Nanobody design against a secretion system C-terminal sorting domain-containing protein

The target was a secretion system C-terminal sorting domain-containing protein from unclassified Ignavibacteria.

Target sequence: MAFDISGNLIGVASTQRVYKFDLASGDTTYLVTSKIKFAALALQPTTEDVWVSIDATTNNDRLYKINKETGDTIFVGNAGIGNSIIRALAFDDNGNLYGVYGEENVVSSFIKIDKSSGAASTVGTTNYRGVFGLTFSPDSITAVQPEPMKSSSYALFNNYPNPFNPSTVISYQLPENSFVSLKVYDVIGNEVATLVNELQTAGIKNVTFKLKDKELGSGIYFYQLKAGNFVQTKKMLLLK

Starting nanobody, numbered sequentially along the chain: EVQLVESGGGLVQAGGSLRLSCVASGIILEGHFLAWYRQPPGNERDWVATIFEEDTFYADSVKGRFTVSRDNAKNTLYLQMNSLEPEDTATYYCWDLYYNIWGQGTLVTVSS

Modelled complex:
Amino acid sequence: MAFDISGNLIGVASTQRVYKFDLASGDTTYLVTSKIKFAALALQPTTEDVWVSIDATTNNDRLYKINKETGDTIFVGNAGIGNSIIRALAFDDNGNLYGVYGEENVVSSFIKIDKSSGAASTVGTTNYRGVFGLTFSPDSITAVQPEPMKSSSYALFNNYPNPFNPSTVISYQLPENSFVSLKVYDVIGNEVATLVNELQTAGIKNVTFKLKDKELGSGIYFYQLKAGNFVQTKKMLLLK
Amino acid sequence: EVQLVESGGGLVQAGGSLRLSCVASGIILEGHFLAWYRQPPGNERDWVATIFEEDTFYADSVKGRFTVSRDNAKNTLYLQMNSLEPEDTATYYCWDLYYNIWGQGTLVTVSS
């Protein structure tokens, strides 16, 4: 996370939201919410655009630029580092953009990122694996060692069985107590069922979707989990 | 602020083509369930097309003539409308299921 020139804190909440927090008032404004997780964030000097990297299934070397006032989002480009996640981003005082990438079991690489194209060039490697932080001192680049992780996150899993007839189980994970909405939609976006609409405790949940009557035809249906600020949709196939 | 803004509507002769755009701000559209709806004058909103990941779905009345697509780089949903008919005259809306938000609409008028 980073401070803008007005003293607001810009950061990523629950990996899927970019927020602006006013320290004086305590007000929070959410600039962007995405299905795709954000991995790293840096604030560009002068323009104060918010630069983000992502943690997705594929094409993880994508870079986006977000206007901190409007939330307008621009795809900048691919870093050209394959399906590697950029784990840290930082600007130096001169406005040069730097990053760190590398898998947990591989020595991390330092890169310089061209702001116009998103393309990376290698600056060097670290002596450490799993570098997740990057900051600048006035005279040097400083890498930050990751802390041991407690892992619990929101997740929506694939239903089973799929295809299904007449029932399937939808599973999801809550890292904390959350108000949960789990709904089923058809291909036109009509809600055909509400499976969950209540406060639930942390943990793994399993919910059965069963056809009560023959009201639904064979076809593709969508189930959407909303829990706290987490939103995810998956598809399932009903074959009668 | 999360917003969807449609554009590209207008007056076109029957048999013509138009391309509608829906630009999102405050959200990234990649991976979302996105749809086009239309409201003919004096009628209810009708479903036109849906895109989710690689899958596309169309109302029978537009199959083969309309194509829904998404450009993740431009954060934009498109509707390519070919072989337009007077019955296609409507206000066209984009919709995001994730946030249950609608655009303001863009008017398409197809004259004979």

Every structure described here, and every gain, loss or tie in affinity, was computed rather than measured.

1. The first mutant combined Thr50Asn, Phe52Leu and Tyr98His, and its predicted affinity decreased sharply from that of the starting design, its parent. In the parent's CDR2, Thr50 hydrogen-bonded to the backbone of target Val187, and Phe52 lay against target Phe222, Thr233 and Lys235. In CDR3, Tyr98 touched target Lys35, Val231 and Gln232 and hydrogen-bonded to the Thr233 backbone. The mutant could not be placed reliably on the target, so its contacts were unknown. Leucine may have been a poor substitute for a flat aromatic ring, or asparagine may have missed the backbone bond.

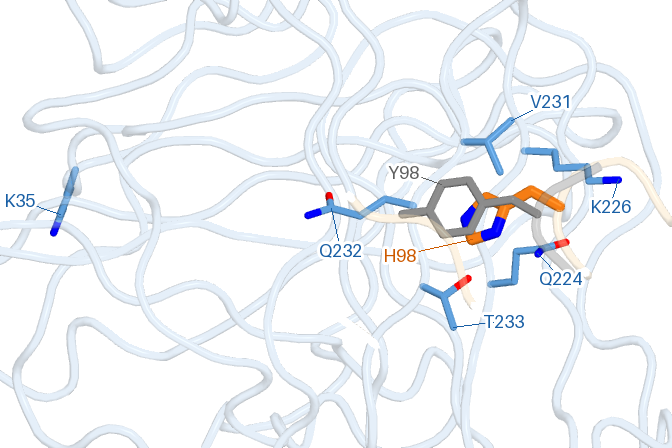
The Tyr98His change, with the old side chain in gray, the new one in orange, and target Lys35, Gln224, Lys226, Val231, Gln232 and Thr233 in blue. Dashes in these pictures mark polar contacts in a single prediction; the discussion ignores those that don't recur across predictions.

2. With Gly31Pro, Asp55Tyr and Phe57Trp, the nanobody came out far behind the starting design in the prediction. Gly31 in CDR1 had only grazed target Lys35. In CDR2, however, Asp55 had formed a salt bridge with target Lys235, and Phe57 had covered the target's hydrophobic Val187, Ile220 and Phe222. No dependable model of the new complex emerged. Tyrosine lacks the charge needed for the salt bridge, tryptophan needs more room than phenylalanine, and proline restricts a loop's backbone, so any of the three could have contributed.

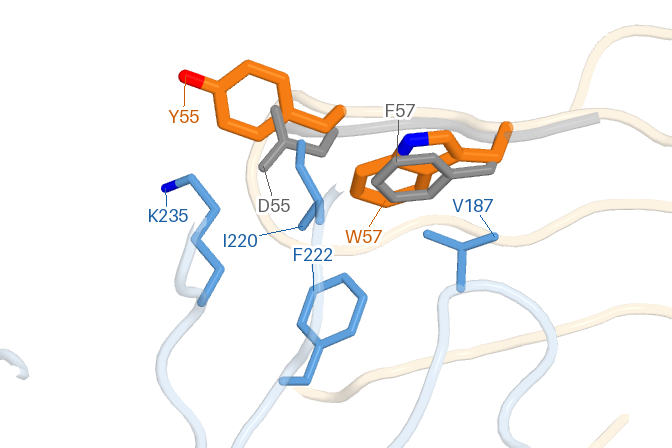
Phe57Trp and Asp55Tyr beside target Val187, Ile220, Phe222 and Lys235.

3. Gly31Asn, Trp95Tyr and Tyr98Asn together increased predicted affinity, and this mutant became the parent. Binder position 31 lost its faint contact with target Lys35, and position 95 in CDR3 no longer rested on target Gly189. Where Tyr98 had spread across target Lys35, Val231 and Gln232 and bonded to the Thr233 backbone, the smaller Asn98 simply hydrogen-bonded to Thr233. The nanobody also shifted on the target. Its Phe52 reached target Lys234, its Glu53, previously paired with target Lys35, formed a salt bridge with Lys235, and its Leu97 backbone bonded to target Gln224. Meanwhile, binder Ile28 left target Ser34 and Phe38, and binder Glu30 left target Ile36. Smaller CDR3 side chains may have let CDR2 settle more closely against the strand carrying Lys235, though no single change could be credited.

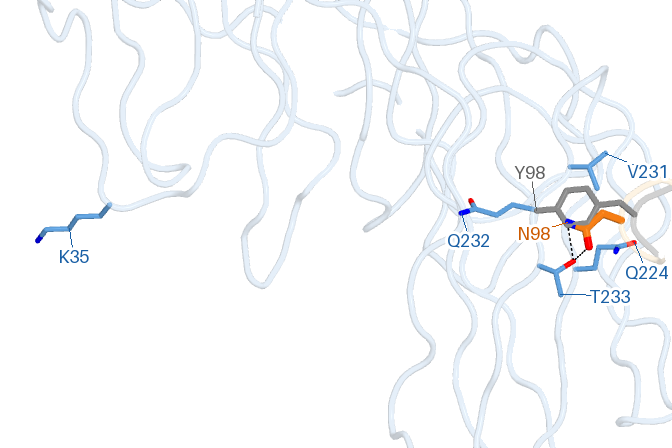
Tyr98Asn among target Lys35, Gln224, Val231, Gln232 and Thr233.

4. Adding Phe52Asn, Asp55Glu and Asn100Ile to the new parent caused a large decrease in predicted affinity. Binder Phe52 had been lying across target Phe222, Thr233, Lys234 and Lys235, and Asp55 had been paired with that same Lys235. Asn100 in CDR3 had only brushed target Lys226. The mutant's position on the target was uncertain. Replacing a broad ring with a small polar amide was a plausible cause, although the longer acid at 55 or the hydrophobic side chain at 100 might also have mattered.

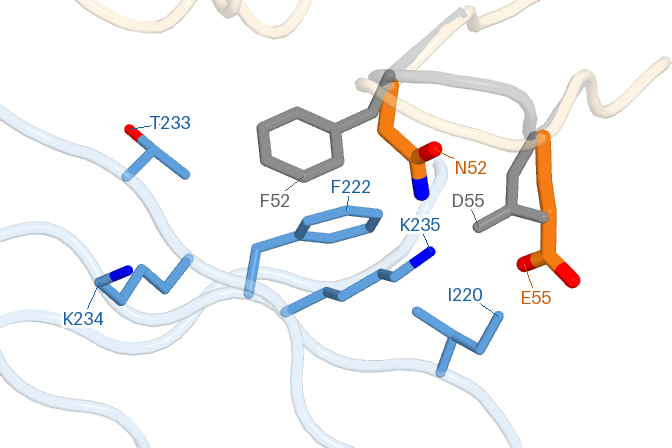
Phe52Asn and Asp55Glu, laid onto the parent's pose, with target Ile220, Phe222, Thr233, Lys234 and Lys235.

5. The mutant carrying Ile28Thr, His32Asn and Asn100Asp came out ahead in the prediction and replaced the parent. Neither CDR1 position, 28 or 32, held a steady contact with the target before or after, and Asp100 stayed at the edge of contact with target Lys226, as Asn100 had. The contacts therefore did not explain the gain. A negative charge near a lysine might have helped at a distance, as might a more polar CDR1, but both ideas were conjecture.

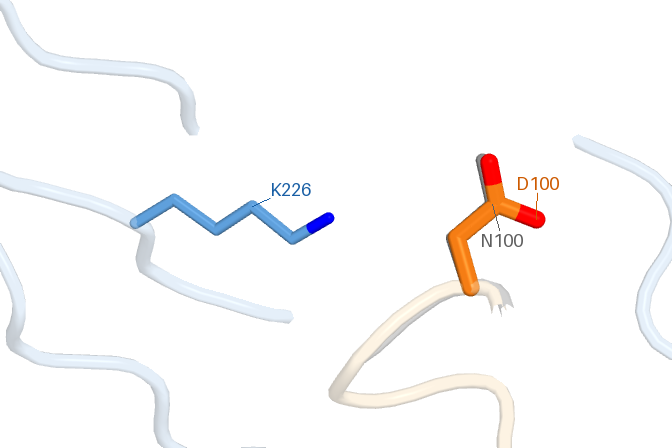
Asn100Asp near target Lys226.

6. Phe33Thr, Glu53Gln and Phe57Tyr were tried next, and predicted affinity fell steeply. In the parent, Phe33 of CDR1 sat on target Val187, Ile188, Gly189 and Phe222, spanning a loop and a strand. Binder Glu53 paired with target Lys235, and Phe57 met target Val187, Ile220 and Phe222. The mutant yielded no trustworthy bound structure. Chemically, threonine would cover less of the hydrophobic surface, glutamine would remove a charge, and tyrosine would bring a hydroxyl toward nonpolar neighbours. Their shares in the loss could not be separated.

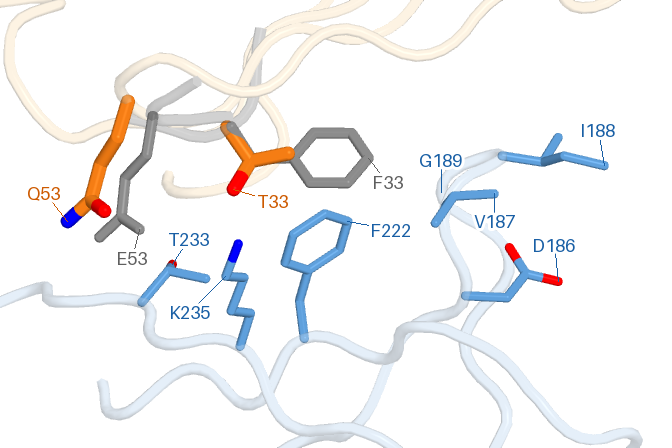
Phe33Thr and Glu53Gln with target Asp186, Val187, Ile188, Gly189, Phe222, Thr233 and Lys235.

7. Phe52Trp, Asp55Glu and Phe57Trp left the design far behind the parent in the prediction. Binder Trp52 still lay on target Phe222, Lys234 and Lys235, and it hydrogen-bonded to the Thr233 backbone. Glu55 kept the salt bridge to target Lys235 and also rested against that residue, while Trp57 met the same target residues as Phe57. The clearest loss was at unchanged binder Glu53, whose salt bridge to Lys235 disappeared. Larger neighbours may have displaced it, but the contacts only partly accounted for so large a drop. Preserving aromatic character and charge was not enough here.

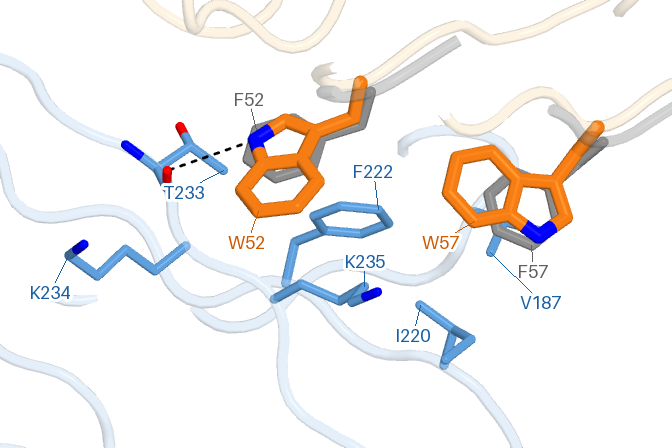
Phe52Trp and Phe57Trp against target Val187, Ile220, Phe222, Thr233, Lys234 and Lys235.

8. For Phe33Tyr, Phe52Ser and Phe57Val, predicted affinity decreased greatly. All three of these binder phenylalanines had touched target Phe222, and those at 33 and 57 had also shared target Val187. The modelling did not settle on a binding arrangement for the mutant. Serine and valine probably left much of this hydrophobic patch uncovered, and the added hydroxyl at 33 may have been costly to bury.

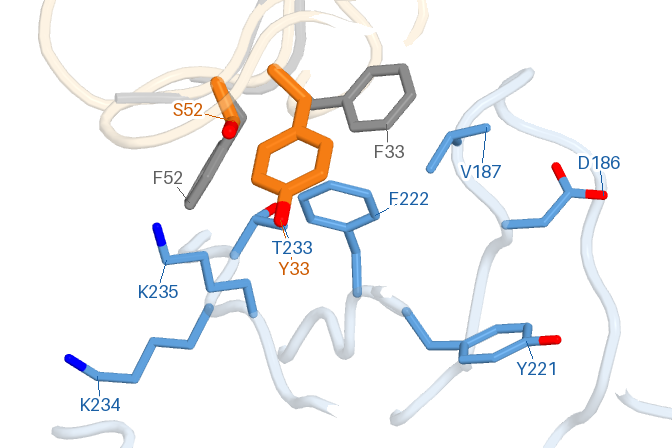
Phe33Tyr and Phe52Ser, superimposed on the parent's pose, with target residues including Val187, Phe222, Thr233 and Lys235.

9. A mutant with Phe52Asp, Glu53Lys and Asp55Val, all in CDR2, finished far behind in the prediction. In the parent these positions converged on target Lys235, with the ring alongside it and the acids pairing with its charge. That arrangement suits lysine, which has a hydrocarbon stem and a positive tip. The new contacts could not be assigned with confidence. Losing the ring and putting a like charge at 53 probably spoiled the fit, and an acid at 52 did not make up the difference.

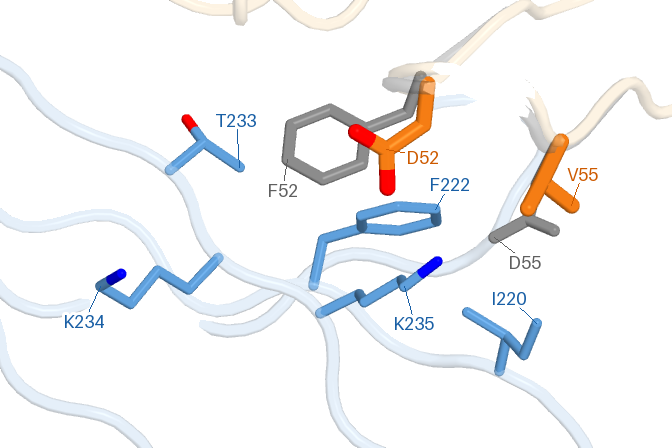
Phe52Asp and Asp55Val, laid onto the parent's pose, near target Ile220, Phe222, Thr233, Lys234 and Lys235.

10. Asn32His, Tyr95Trp and Asn98Asp left predicted affinity about the same, and the parent was kept. The first two changes restored starting residues. Binder His32 had no lasting contact with the target, while Trp95 regained its contact with target Gly189. Asp98, nearly the same shape as asparagine, likewise touched target Val231 and hydrogen-bonded to Thr233. These positions appeared to tolerate the alternatives, although opposing effects could have cancelled. The result also suggested that removing Trp95 had not been essential to the third mutant's gain.

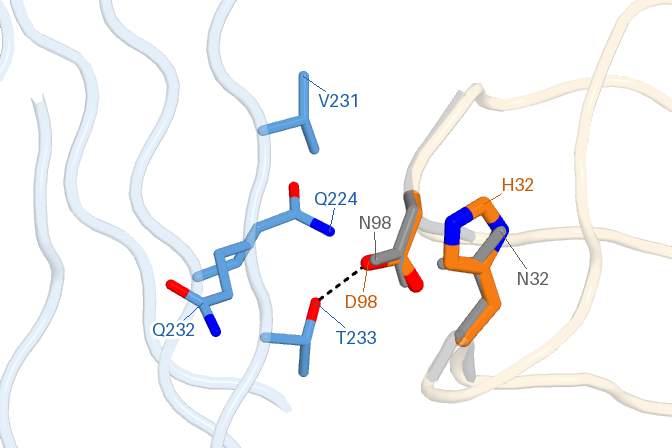
Asn98Asp and Asn32His with target Gln224, Val231, Gln232 and Thr233.

11. Combining Phe33Pro, Leu97Thr and Asn98Arg brought a steep decrease in predicted affinity. Binder Pro33 touched target Phe222 and Thr233 but no longer covered the loop from Val187 to Gly189. In CDR3, Leu97 had leaned on target Tyr185, whereas Thr97 only skimmed target Gly189 and Gln224. Arg98 remained against target Val231 and bonded through its own backbone to Lys226, but the Thr233 hydrogen bond was gone. Binder Thr50 gained a packing contact with target Val187. The new contacts apparently could not repay the loss of hydrophobic cover and the Thr233 bond.

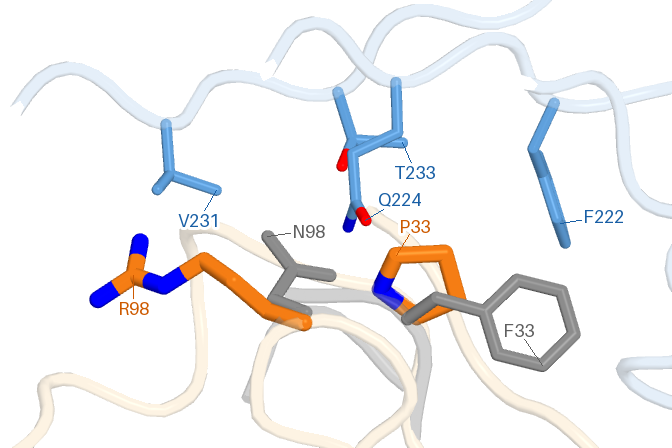
Phe33Pro and Asn98Arg, with the parent laid onto the mutant's pose, beside target Phe222, Gln224, Val231 and Thr233.

12. With Phe33Leu, Thr50Leu and Asp55Ala, the mutant trailed the parent by a wide margin in the prediction. It had no well-defined position on the target, leaving only the parent's contacts as a guide. Leucine at 50 lacked the hydroxyl with which threonine could bond to the backbone of target Val187, and alanine at 55 could not form a salt bridge with target Lys235. Leucine at 33 remained hydrophobic but may have matched the target loop and Phe222 less well than a flat ring.

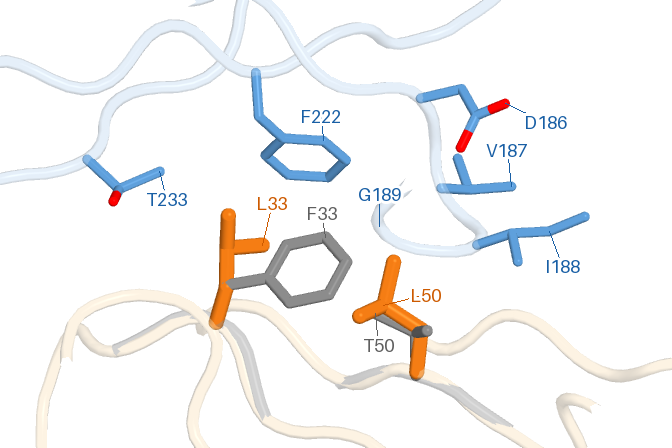
Phe33Leu and Thr50Leu, placed in the parent's pose, with target Asp186, Val187, Ile188, Gly189, Phe222 and Thr233.

13. Phe33Val, Phe52Arg and Asp100Glu decreased predicted affinity severely. The first two changes removed binder rings that had flanked target Phe222, while the third lengthened an acid that scarcely reached target Lys226. The modelled complex was too uncertain to interpret. The lost rings were the likelier cause, since valine has less reach and arginine would bring a positive charge toward target Lys234 and Lys235.

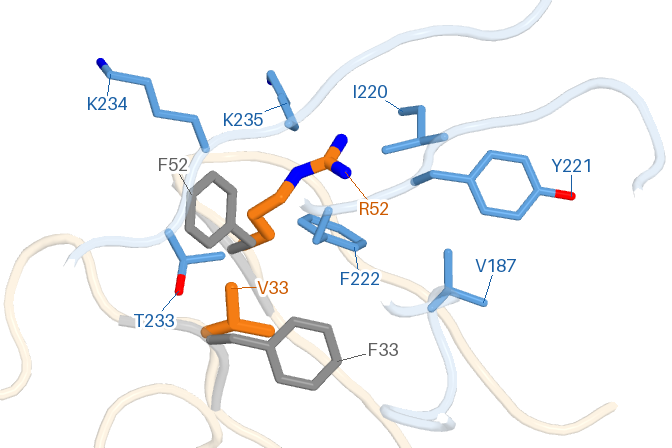
Phe52Arg and Phe33Val, overlaid on the parent's pose, with target residues including Val187, Phe222, Lys234 and Lys235.

14. The changes Glu53Lys, Leu97Met and Asp100Asn put the mutant far behind in the prediction. In the parent, Glu53 paired with target Lys235, Leu97 rested on target Tyr185, and Asp100 lay just within reach of target Lys226. No reliable placement was found, even though the interface phenylalanines were intact. Reversing the charge beside Lys235 was a plausible cause. The more flexible methionine and the loss of negative charge at 100 could have added to it.

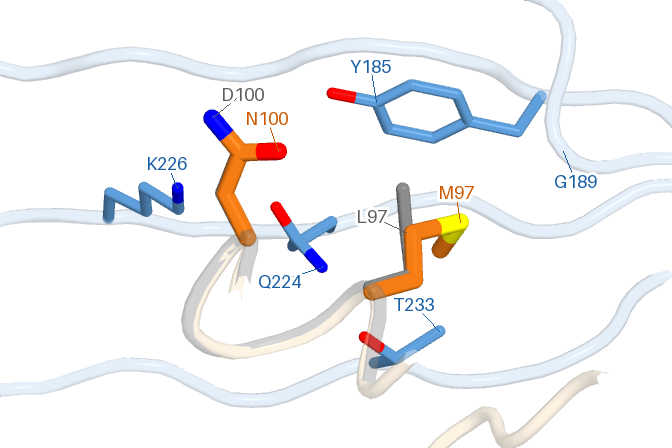
Leu97Met and Asp100Asn, laid onto the parent's pose, with target Tyr185, Gly189, Gln224, Lys226 and Thr233.

The best design overall was the fifth mutant, which carried Ile28Thr, Gly31Asn, His32Asn, Trp95Tyr, Tyr98Asn and Asn100Asp. It came out far ahead of the starting nanobody in the prediction, and its interface was modelled with confidence.

Final nanobody: EVQLVESGGGLVQAGGSLRLSCVASGITLENNFLAWYRQPPGNERDWVATIFEEDTFYADSVKGRFTVSRDNAKNTLYLQMNSLEPEDTATYYCYDLNYDIWGQGTLVTVSS

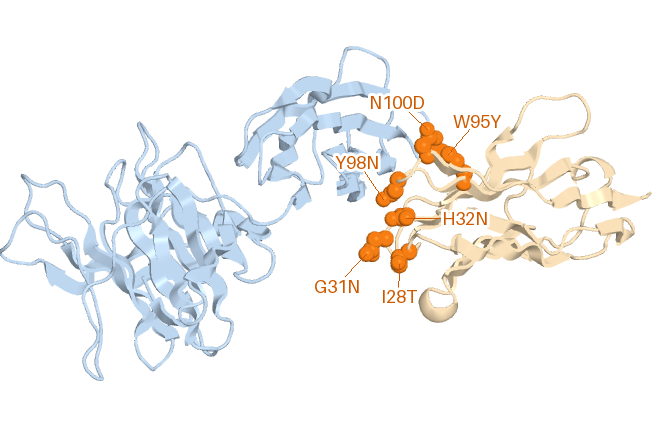
The whole final complex, with the target in pale blue, the binder in pale orange and the side chains that differ from the start as orange spheres.

The predictions favored a binder that covered the target's hydrophobic patch at Val187, Ile188, Ile220 and Phe222 and offered negative charge to nearby Lys235. Binder positions 33, 52 and 57 did best as phenylalanine, with Glu53 and Asp55 supplying the salt bridges. Thr50 and framework Tyr37 hydrogen-bonded to the target loop's backbone, and framework Trp47 lay against that loop, although neither framework residue was varied. In CDR3, the favored arrangement placed hydrophobic Leu97 on target Tyr185 and a small hydrogen-bonding residue at 98, asparagine or aspartate, beside target Thr233.

Because the changes came in groups, these preferences for single positions remained inferences. The predicted gains came from CDR1 and CDR3 changes that spared the central contacts, whereas every mutant that altered Phe33 or CDR2 fell far behind. The predictions thus argued against shrinking, enlarging or adding polarity to the phenylalanines, replacing Thr50, removing the acids at 53 and 55, or facing target Lys235 with a positive charge.